A phenylalanine on one strand of the target sat at the heart of this site, with side chains from two binder helices gathered around it. The target was a YbaK/aminoacyl-tRNA synthetase-associated domain-containing protein from a Patescibacteria bacterium, and the binder was a 63-residue helical minibinder. All structures and binding outcomes described here were computed rather than measured.

Target sequence: MSKQHRDTILHMVRERNLPHKHDVHEPVRTSQEASDLRGVSMSSGAKAIVVRGKKSKESWLVVIPADRKVDMKTIQQVVGEKLSFHPDVENEFDCEPGSVPPFGSVLGLQTYADNNLEDTLNFNIGLRTDSLQISKTDYLSLETPILGNFSINL

Starting binder: MTDKELREFAAEFLDDLKEFKGNKEKFYQYALQNFQLQYPYVPEESYRDRMREILFELIKELQ

Co-folded model of the target and the binder:
Amino acid sequence: MSKQHRDTILHMVRERNLPHKHDVHEPVRTSQEASDLRGVSMSSGAKAIVVRGKKSKESWLVVIPADRKVDMKTIQQVVGEKLSFHPDVENEFDCEPGSVPPFGSVLGLQTYADNNLEDTLNFNIGLRTDSLQISKTDYLSLETPILGNFSINL
Amino acid sequence: MTDKELREFAAEFLDDLKEFKGNKEKFYQYALQNFQLQYPYVPEESYRDRMREILFELIKELQ
Repeated sequence: MSKQHRDTILHMVRERNLPHKHDVHEPVRTSQEASDLRGVSMSSGAKAIVVRGKKSKESWLVVIPADRKVDMKTIQQVVGEKLSFHPDVENEFDCEPGSVPPFGSVLGLQTYADNNLEDTLNFNIGLRTDSLQISKTDYLSLETPILGNFSINL
Repeated sequence: MTDKELREFAAEFLDDLKEFKGNKEKFYQYALQNFQLQYPYVPEESYRDRMREILFELIKELQ
């Protein structure tokens, strides 16, 4: 199994000497398991969701707080076409399910990031066994996503 | 989560069924994974078996 995404992301953070925390742990399956294991609130989790255009078959990355759901209507309006959740993220992007990192640049995708992301972010980096914590400010400096209101409260 | 809410969610995925070329189990796993991502506070065991039943019913109605 490729560890390339993890290693790329860690290199990006280390190259700039950014404050960060990298944890290696038992595989997590759900956002609840991740928050419990990390000892942080679910709202500090950044979940990354790959969406795909029904016509174009192009893909985009949407990053929102883990305790919210994607505002698919708003993303569709910004992208300009009807979207679906990508049907085969694991094979196409070499990510374990639920471990997609919030870095579309690493996946070859444009990233749309939610304005409601908290000041400190926690997320998986391509593998269910590896978590990274960085500030929102540093995340935005690394990824430079398109910002907007892309989530709905649960 | 009610049966009605699960059925409405499952129905949103039916357009994507063709991407799975008749593999109902893969289609179910795709819908399940996306439900878990969108509703993180709902325990999986409370809906997974019922969602499977609903999805297979909806697929059968299309045939």

That phenylalanine, target F85, was contacted by binder F13 from helix 1 and Y30, N34 and Q38 from helix 2. Nearby, target P87 lay against binder E19, F20 and Y30. Acidic residues on helix 1 paired with target R52, K54 and K57, while the binder loop from Y39 to Y41 covered target M42, D67, K69 and L154.

## Trial 1: D16R

With D16R, predicted binding was far weaker than for the starting design. Binder D16, on helix 1, had only grazed target K54 and S84, and the variant could not be placed reliably. A long, positive side chain may have been unwelcome so near K54.

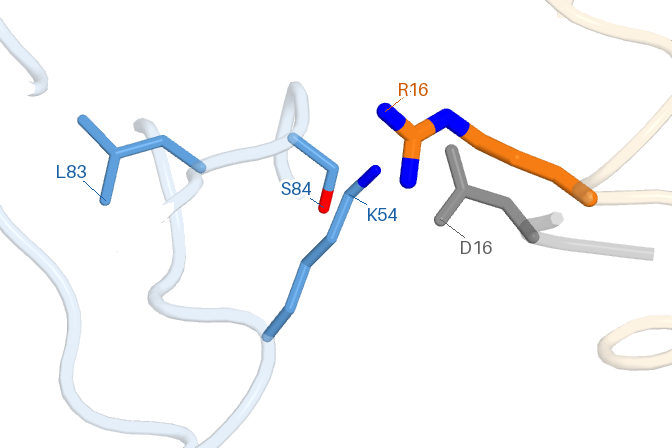
Binder mutation D16R, with the old side chain in gray, the new one in orange, and target K54, L83 and S84 in blue. These views use one predicted model apiece and draw its polar contacts as dashes; the description keeps to bonds found in a majority of the models.

## Trial 2: F20Y

F20Y was inferior to the start by the score and was dropped. This helix 1 phenylalanine had rested against target P87, whereas the tyrosine variant had no dependable binding mode. Tyrosine adds only a hydroxyl, so the spot probably lacked either room or a hydrogen-bond partner for it.

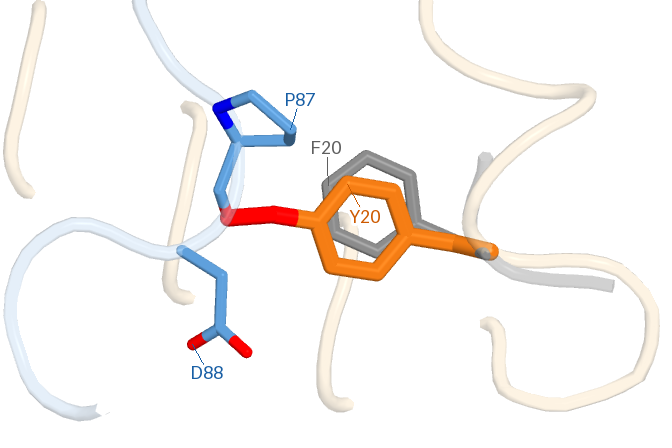
Binder mutation F20Y beside target P87 and D88.

## Trial 3: Q33F

Q33F strengthened predicted binding and gave the best design so far. On helix 2, the glutamine had hardly reached target P97. The phenylalanine lay against target G98, and binder L37 gained packing with target K47. Glycine leaves its backbone exposed, which plausibly offered a good seat for a flat ring.

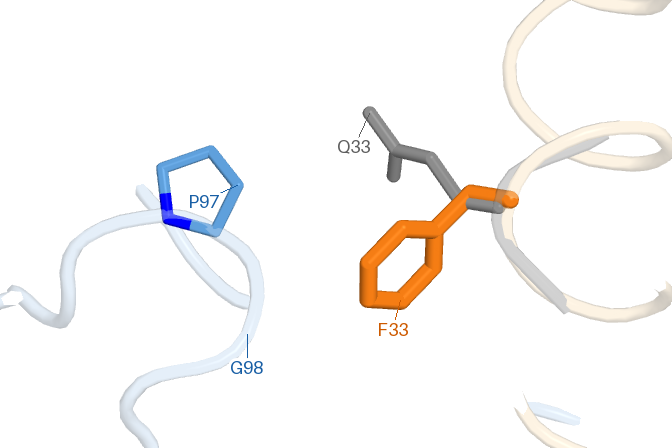
Binder mutation Q33F with target P97 and G98.

## Trial 4: Y30L and N34I

Together, Y30L and N34I were far inferior by the score to the Q33F design, and neither was kept. Binder Y30 had contacted target F85 and P87 and hydrogen-bonded to the F85 backbone. Leucine, which has no polar group in its side chain, retained only the P87 contact. Binder I34 still touched F85, as the asparagine had, but binder E19 lost its packing against P87. Losing the ring and hydrogen bond at position 30 was a likely cause, although neither mutation was tested alone.

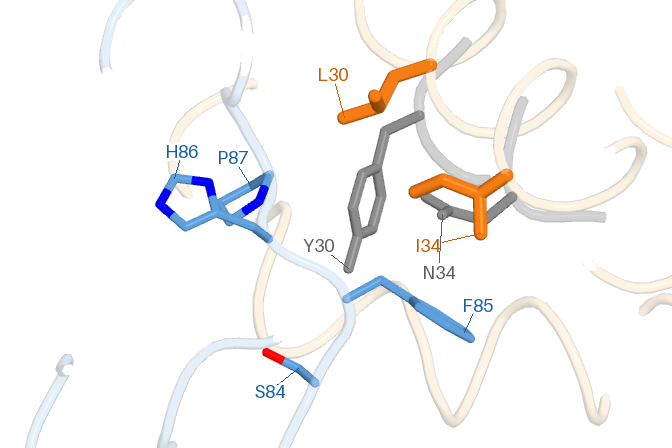
Binder mutations Y30L and N34I along target S84, F85, H86 and P87.

## Trial 5: Y30W and L37R

The pair Y30W and L37R proved superior by the score, and both joined F33 in the best design so far. Tryptophan preserved the packing against target F85 and P87, and its hydrogen bond went to the backbone of target H86 instead of F85. Further along helix 2, arginine kept the leucine's backbone hydrogen bond and packing with target K47, gave up target I49, and added a hydrogen bond to the backbone of target A48.

Elsewhere, binder D16 gained a hydrogen bond to target S84, and binder Q38 lost packing with target V70. Both new side chains combine a broad surface with a hydrogen-bond donor, which may suit exposed backbone, but the credit could not be divided between them.

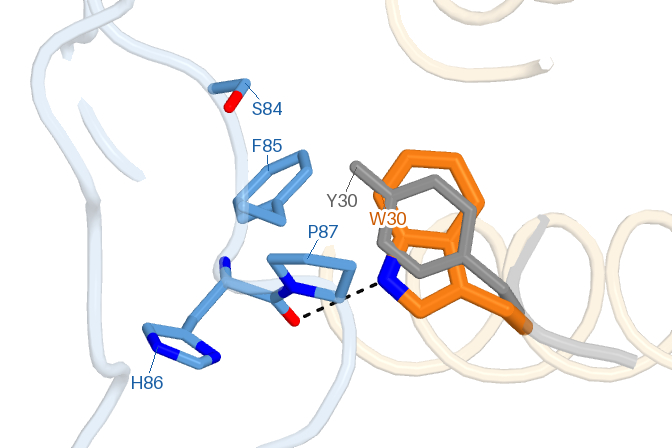
Binder mutation Y30W beside target S84, F85, H86 and P87.

## Trial 6: N34D

Predicted binding became much weaker with N34D, which was discarded. The asparagine had sat against target F85, and no trustworthy complex emerged for the aspartate. Since the two are nearly the same shape, the likely problem was a negative charge pressed against a nonpolar ring.

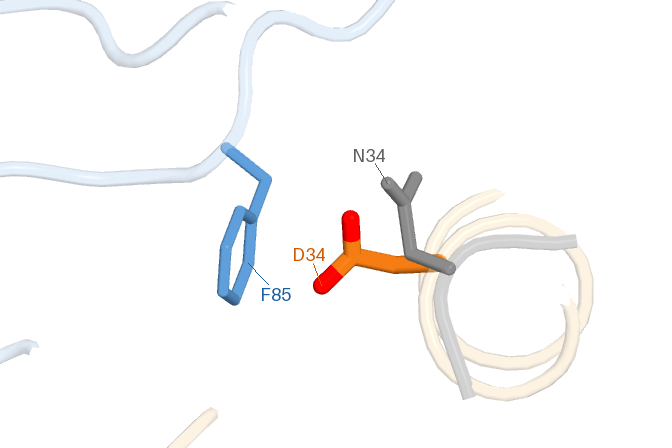
Binder mutation N34D next to target F85.

## Trial 7: Q36S

Q36S left the score essentially unchanged, so Q36 stayed. The helix 2 glutamine had leaned on target T30, while the shorter serine made no lasting contact. That interaction apparently contributed little.

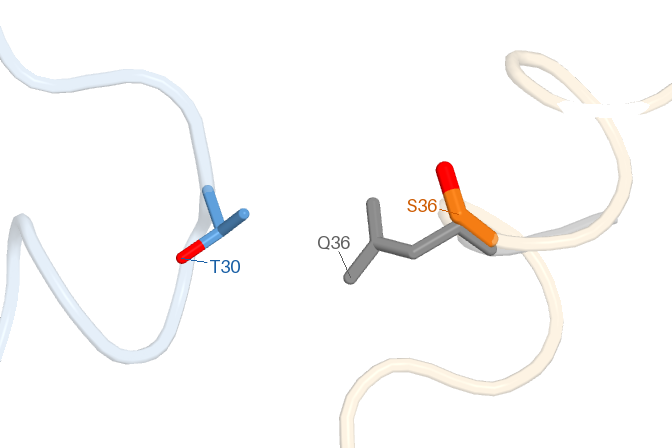
Binder mutation Q36S near target T30.

## Trial 8: F33L

F33L gave weaker predicted binding than the best design so far, and F33 was retained. By this stage the ring covered both target P97 and G98, but leucine only brushed P97. With glutamine also poorer here, the patch seemed to reward the reach and flat face of an aromatic ring more than hydrophobicity alone.

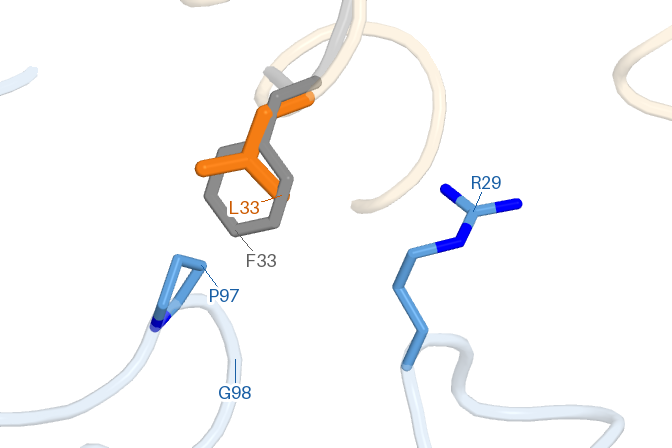
Binder mutation F33L with target R29, P97 and G98.

## Trial 9: D16S

The score hardly moved with D16S, and the mutation was not adopted. The aspartate's hydrogen bond to target S84 gave way to a glancing contact. Neither that bond nor the negative charge looked essential, which suggested that the earlier D16R result came from arginine's bulk or positive charge.

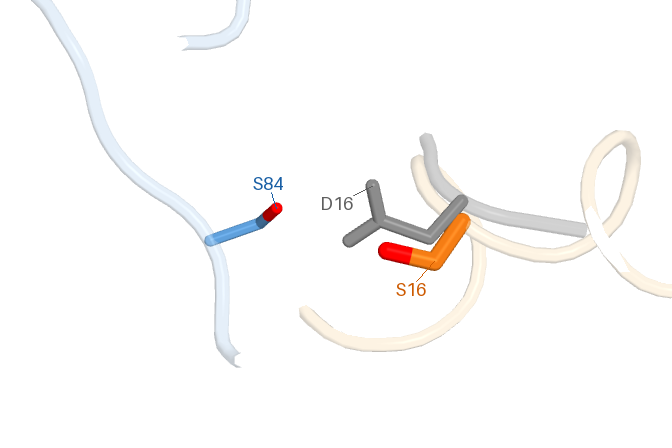
Binder mutation D16S beside target S84.

## Trial 10: F13Q

F13Q was superior by the score and was carried forward. The helix 1 phenylalanine had packed against target F85, which glutamine scarcely touched. Meanwhile, binder Q38 recovered its packing with target V70, and binder R37 lost its hydrogen bond to target A48. The contacts did not clearly explain the gain, though removing a bulky ring may have eased crowding around F85.

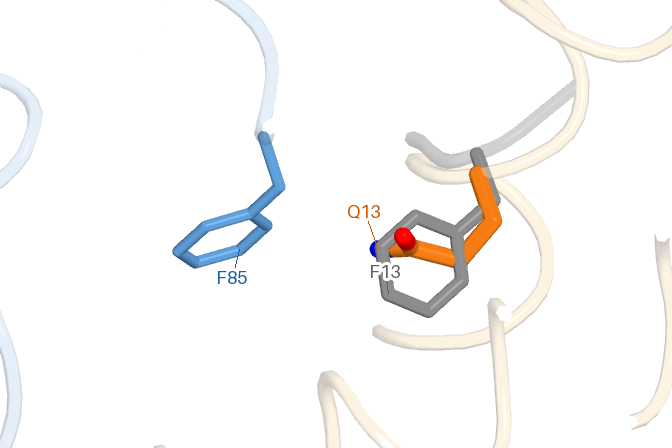
Binder mutation F13Q next to target F85.

## Trial 11: Y41L

Y41L came out about level with the best design so far, which kept its tyrosine. This loop residue had contacted target M42 and D67, and leucine held on to M42 alone. Nonpolar contact with the methionine may have been all the position needed.

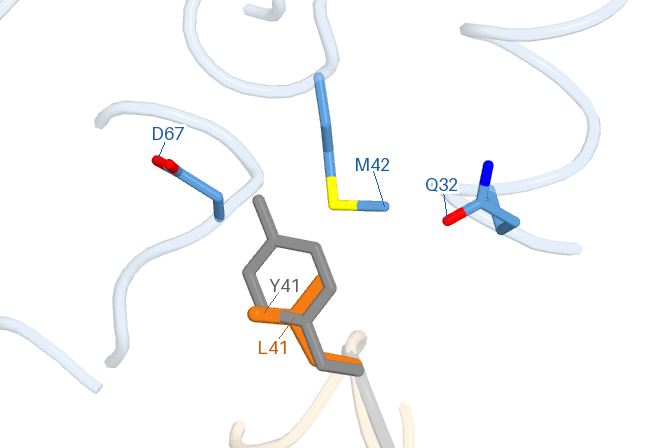
Binder mutation Y41L with target Q32, M42 and D67.

## Trial 12: F20M

F20M sharply weakened predicted binding and was rejected. In place of a ring seated on target P87, the variant had a flexible side chain and no reliable placement on the target. Aromatic rings often stack well on proline, and taken with F20Y, this pointed to a preference for a rigid ring without a polar tip.

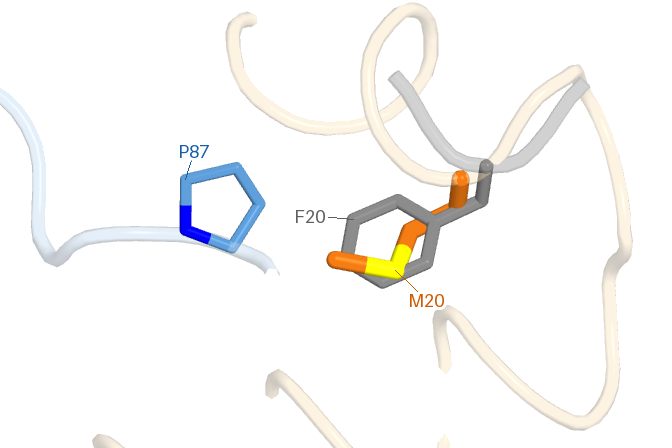
Binder mutation F20M near target P87, with the variant laid onto the earlier design's pose.

## Trial 13: K4E

K4E made no real difference to the score and was not kept. Neither side chain, near the beginning of helix 1, was in steady contact with the target, so the charge reversal probably lay too far away to matter.

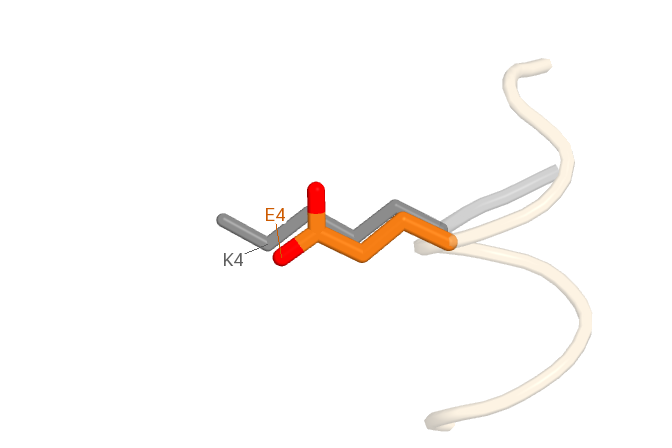
Binder mutation K4E, with no target residue close enough to be drawn.

## Trial 14: Q38K

By the score, Q38K was far inferior to the best design so far, so Q38 remained. The glutamine had fitted among target K69, V70 and F85 and hydrogen-bonded to the V70 backbone. The lysine variant's position on the target was uncertain. Lysine cannot reproduce an amide's bonding geometry, and its charge may also have been repelled by K69.

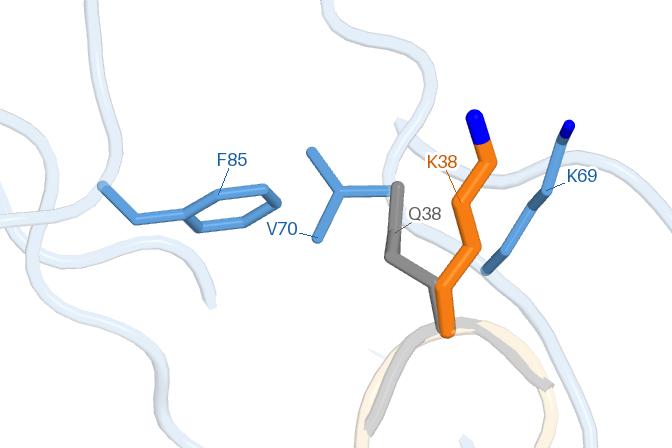
Binder mutation Q38K among target K69, V70 and F85, with the variant laid onto the earlier design's pose.

## Trial 15: Q13L

Predicted binding was much the same with Q13L, and Q13 stayed. Leucine restored packing against target F85. Binder R37 also shifted its packing from target I49 to K47 and regained its hydrogen bond to the A48 backbone. These contacts brought no net benefit, consistent with position 13 needing only something less bulky than phenylalanine.

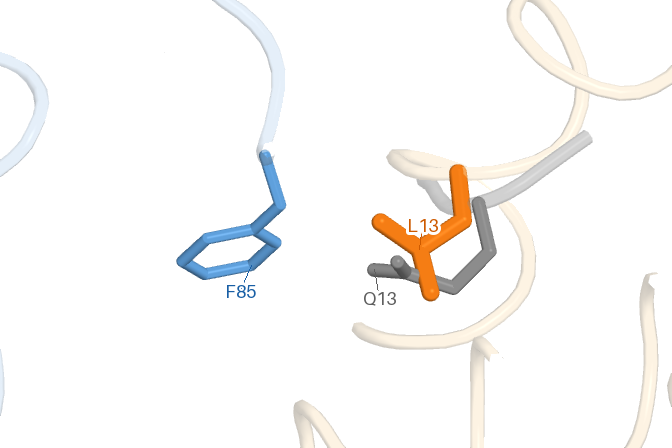
Binder mutation Q13L beside target F85.

## Trial 16: Q38Y and Y41F

Combining Q38Y with Y41F made predicted binding far weaker, and both were dropped. Binder Q38 had engaged target K69, V70 and F85, and binder Y41 had covered target M42 and D67, but the variant yielded no convincing complex. Because position 41 had tolerated leucine and position 38 had not tolerated lysine, a bulky ring at 38 was the likelier cause, though this trial did not isolate it.

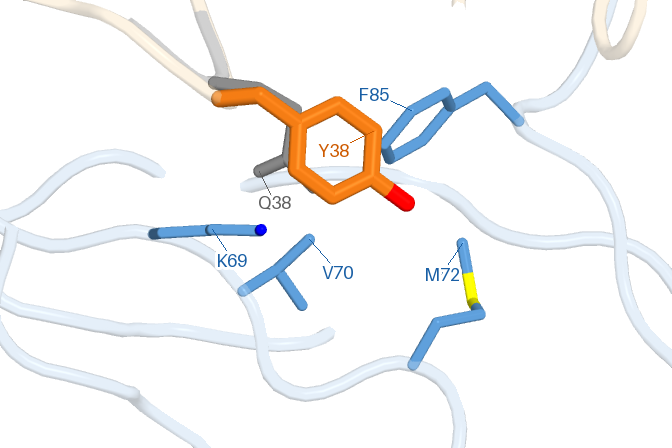
Binder mutation Q38Y with target K69, V70, M72 and F85.

## Trial 17: E19N

E19N was inferior by a wide margin in the score and was set aside. The helix 1 glutamate had formed salt bridges with target R52 and K57 and packed against target P87. The shorter, neutral asparagine only skimmed K57. Binder R37 regained its hydrogen bond to target A48, but that apparently could not make up for the lost charge pairing and packing.

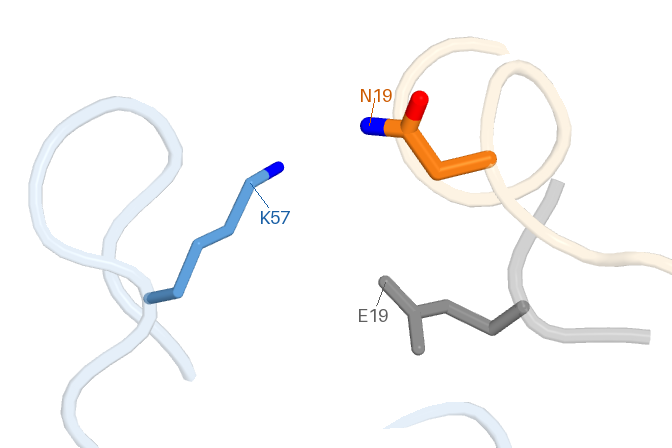
Binder mutation E19N near target K57, with the old binder laid onto the new pose.

## Trial 18: N34Y

N34Y produced stronger predicted binding and was kept. Tyrosine contacted target F85, as asparagine had, and binder F9 now reached F85 too. Binder R37 moved its packing from target I49 to K47. An aromatic neighbor plausibly suited F85 better than a small amide or a charged aspartate, though the surrounding adjustments may have contributed.

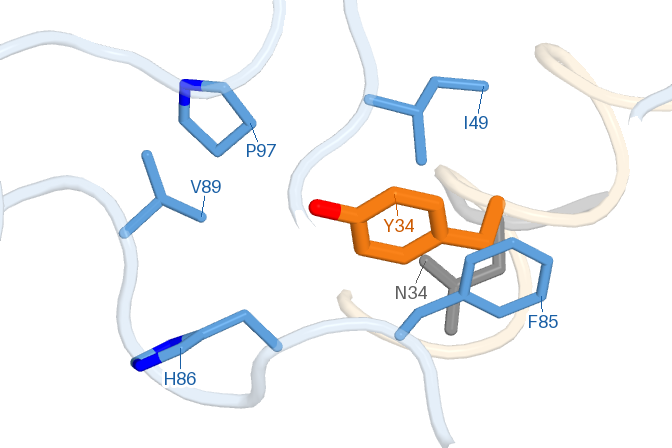
Binder mutation N34Y with target I49, F85, H86, V89 and P97.

## The final design

The best design overall carried F13Q, Y30W, Q33F, N34Y and L37R. It was far superior to the start by the score, and its interface was predicted with confidence.

Final binder: MTDKELREFAAEQLDDLKEFKGNKEKFYQWALFYFQRQYPYVPEESYRDRMREILFELIKELQ

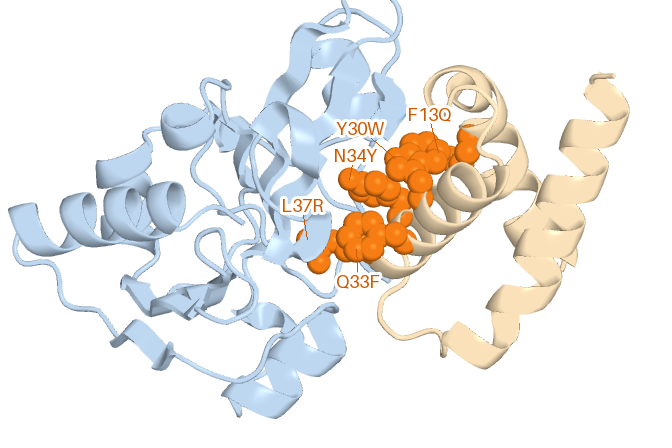
The whole final complex, with the target in pale blue, the binder in pale orange, and side chains that differ from the start as orange spheres.

## What this target wants

The predictions favored aromatic side chains around target F85 and P87: phenylalanine at binder position 20, tyrosine at 34, and at 30 a ring able to hydrogen-bond to the target backbone. Tryptophan at 30 was tested only together with arginine at 37, which lay against target K47. Another phenylalanine, at 33, extended the interface over target P97 and G98. Position 13 was the exception, where glutamine did better than phenylalanine and leucine matched glutamine.

Among polar contacts, the predictions favored glutamate at binder position 19, paired with target R52 and K57, and glutamine at 38, bonded to the backbone of target V70. Binder positions 4, 36 and 41 tolerated the single substitutions tried, and 16 accepted serine. The changes to avoid, as modelled, were positive charge at 16 or 38 near the target's lysines, negative charge at 34 against F85, a short neutral residue at 19, leucine at 33, and even conservative replacements for F20.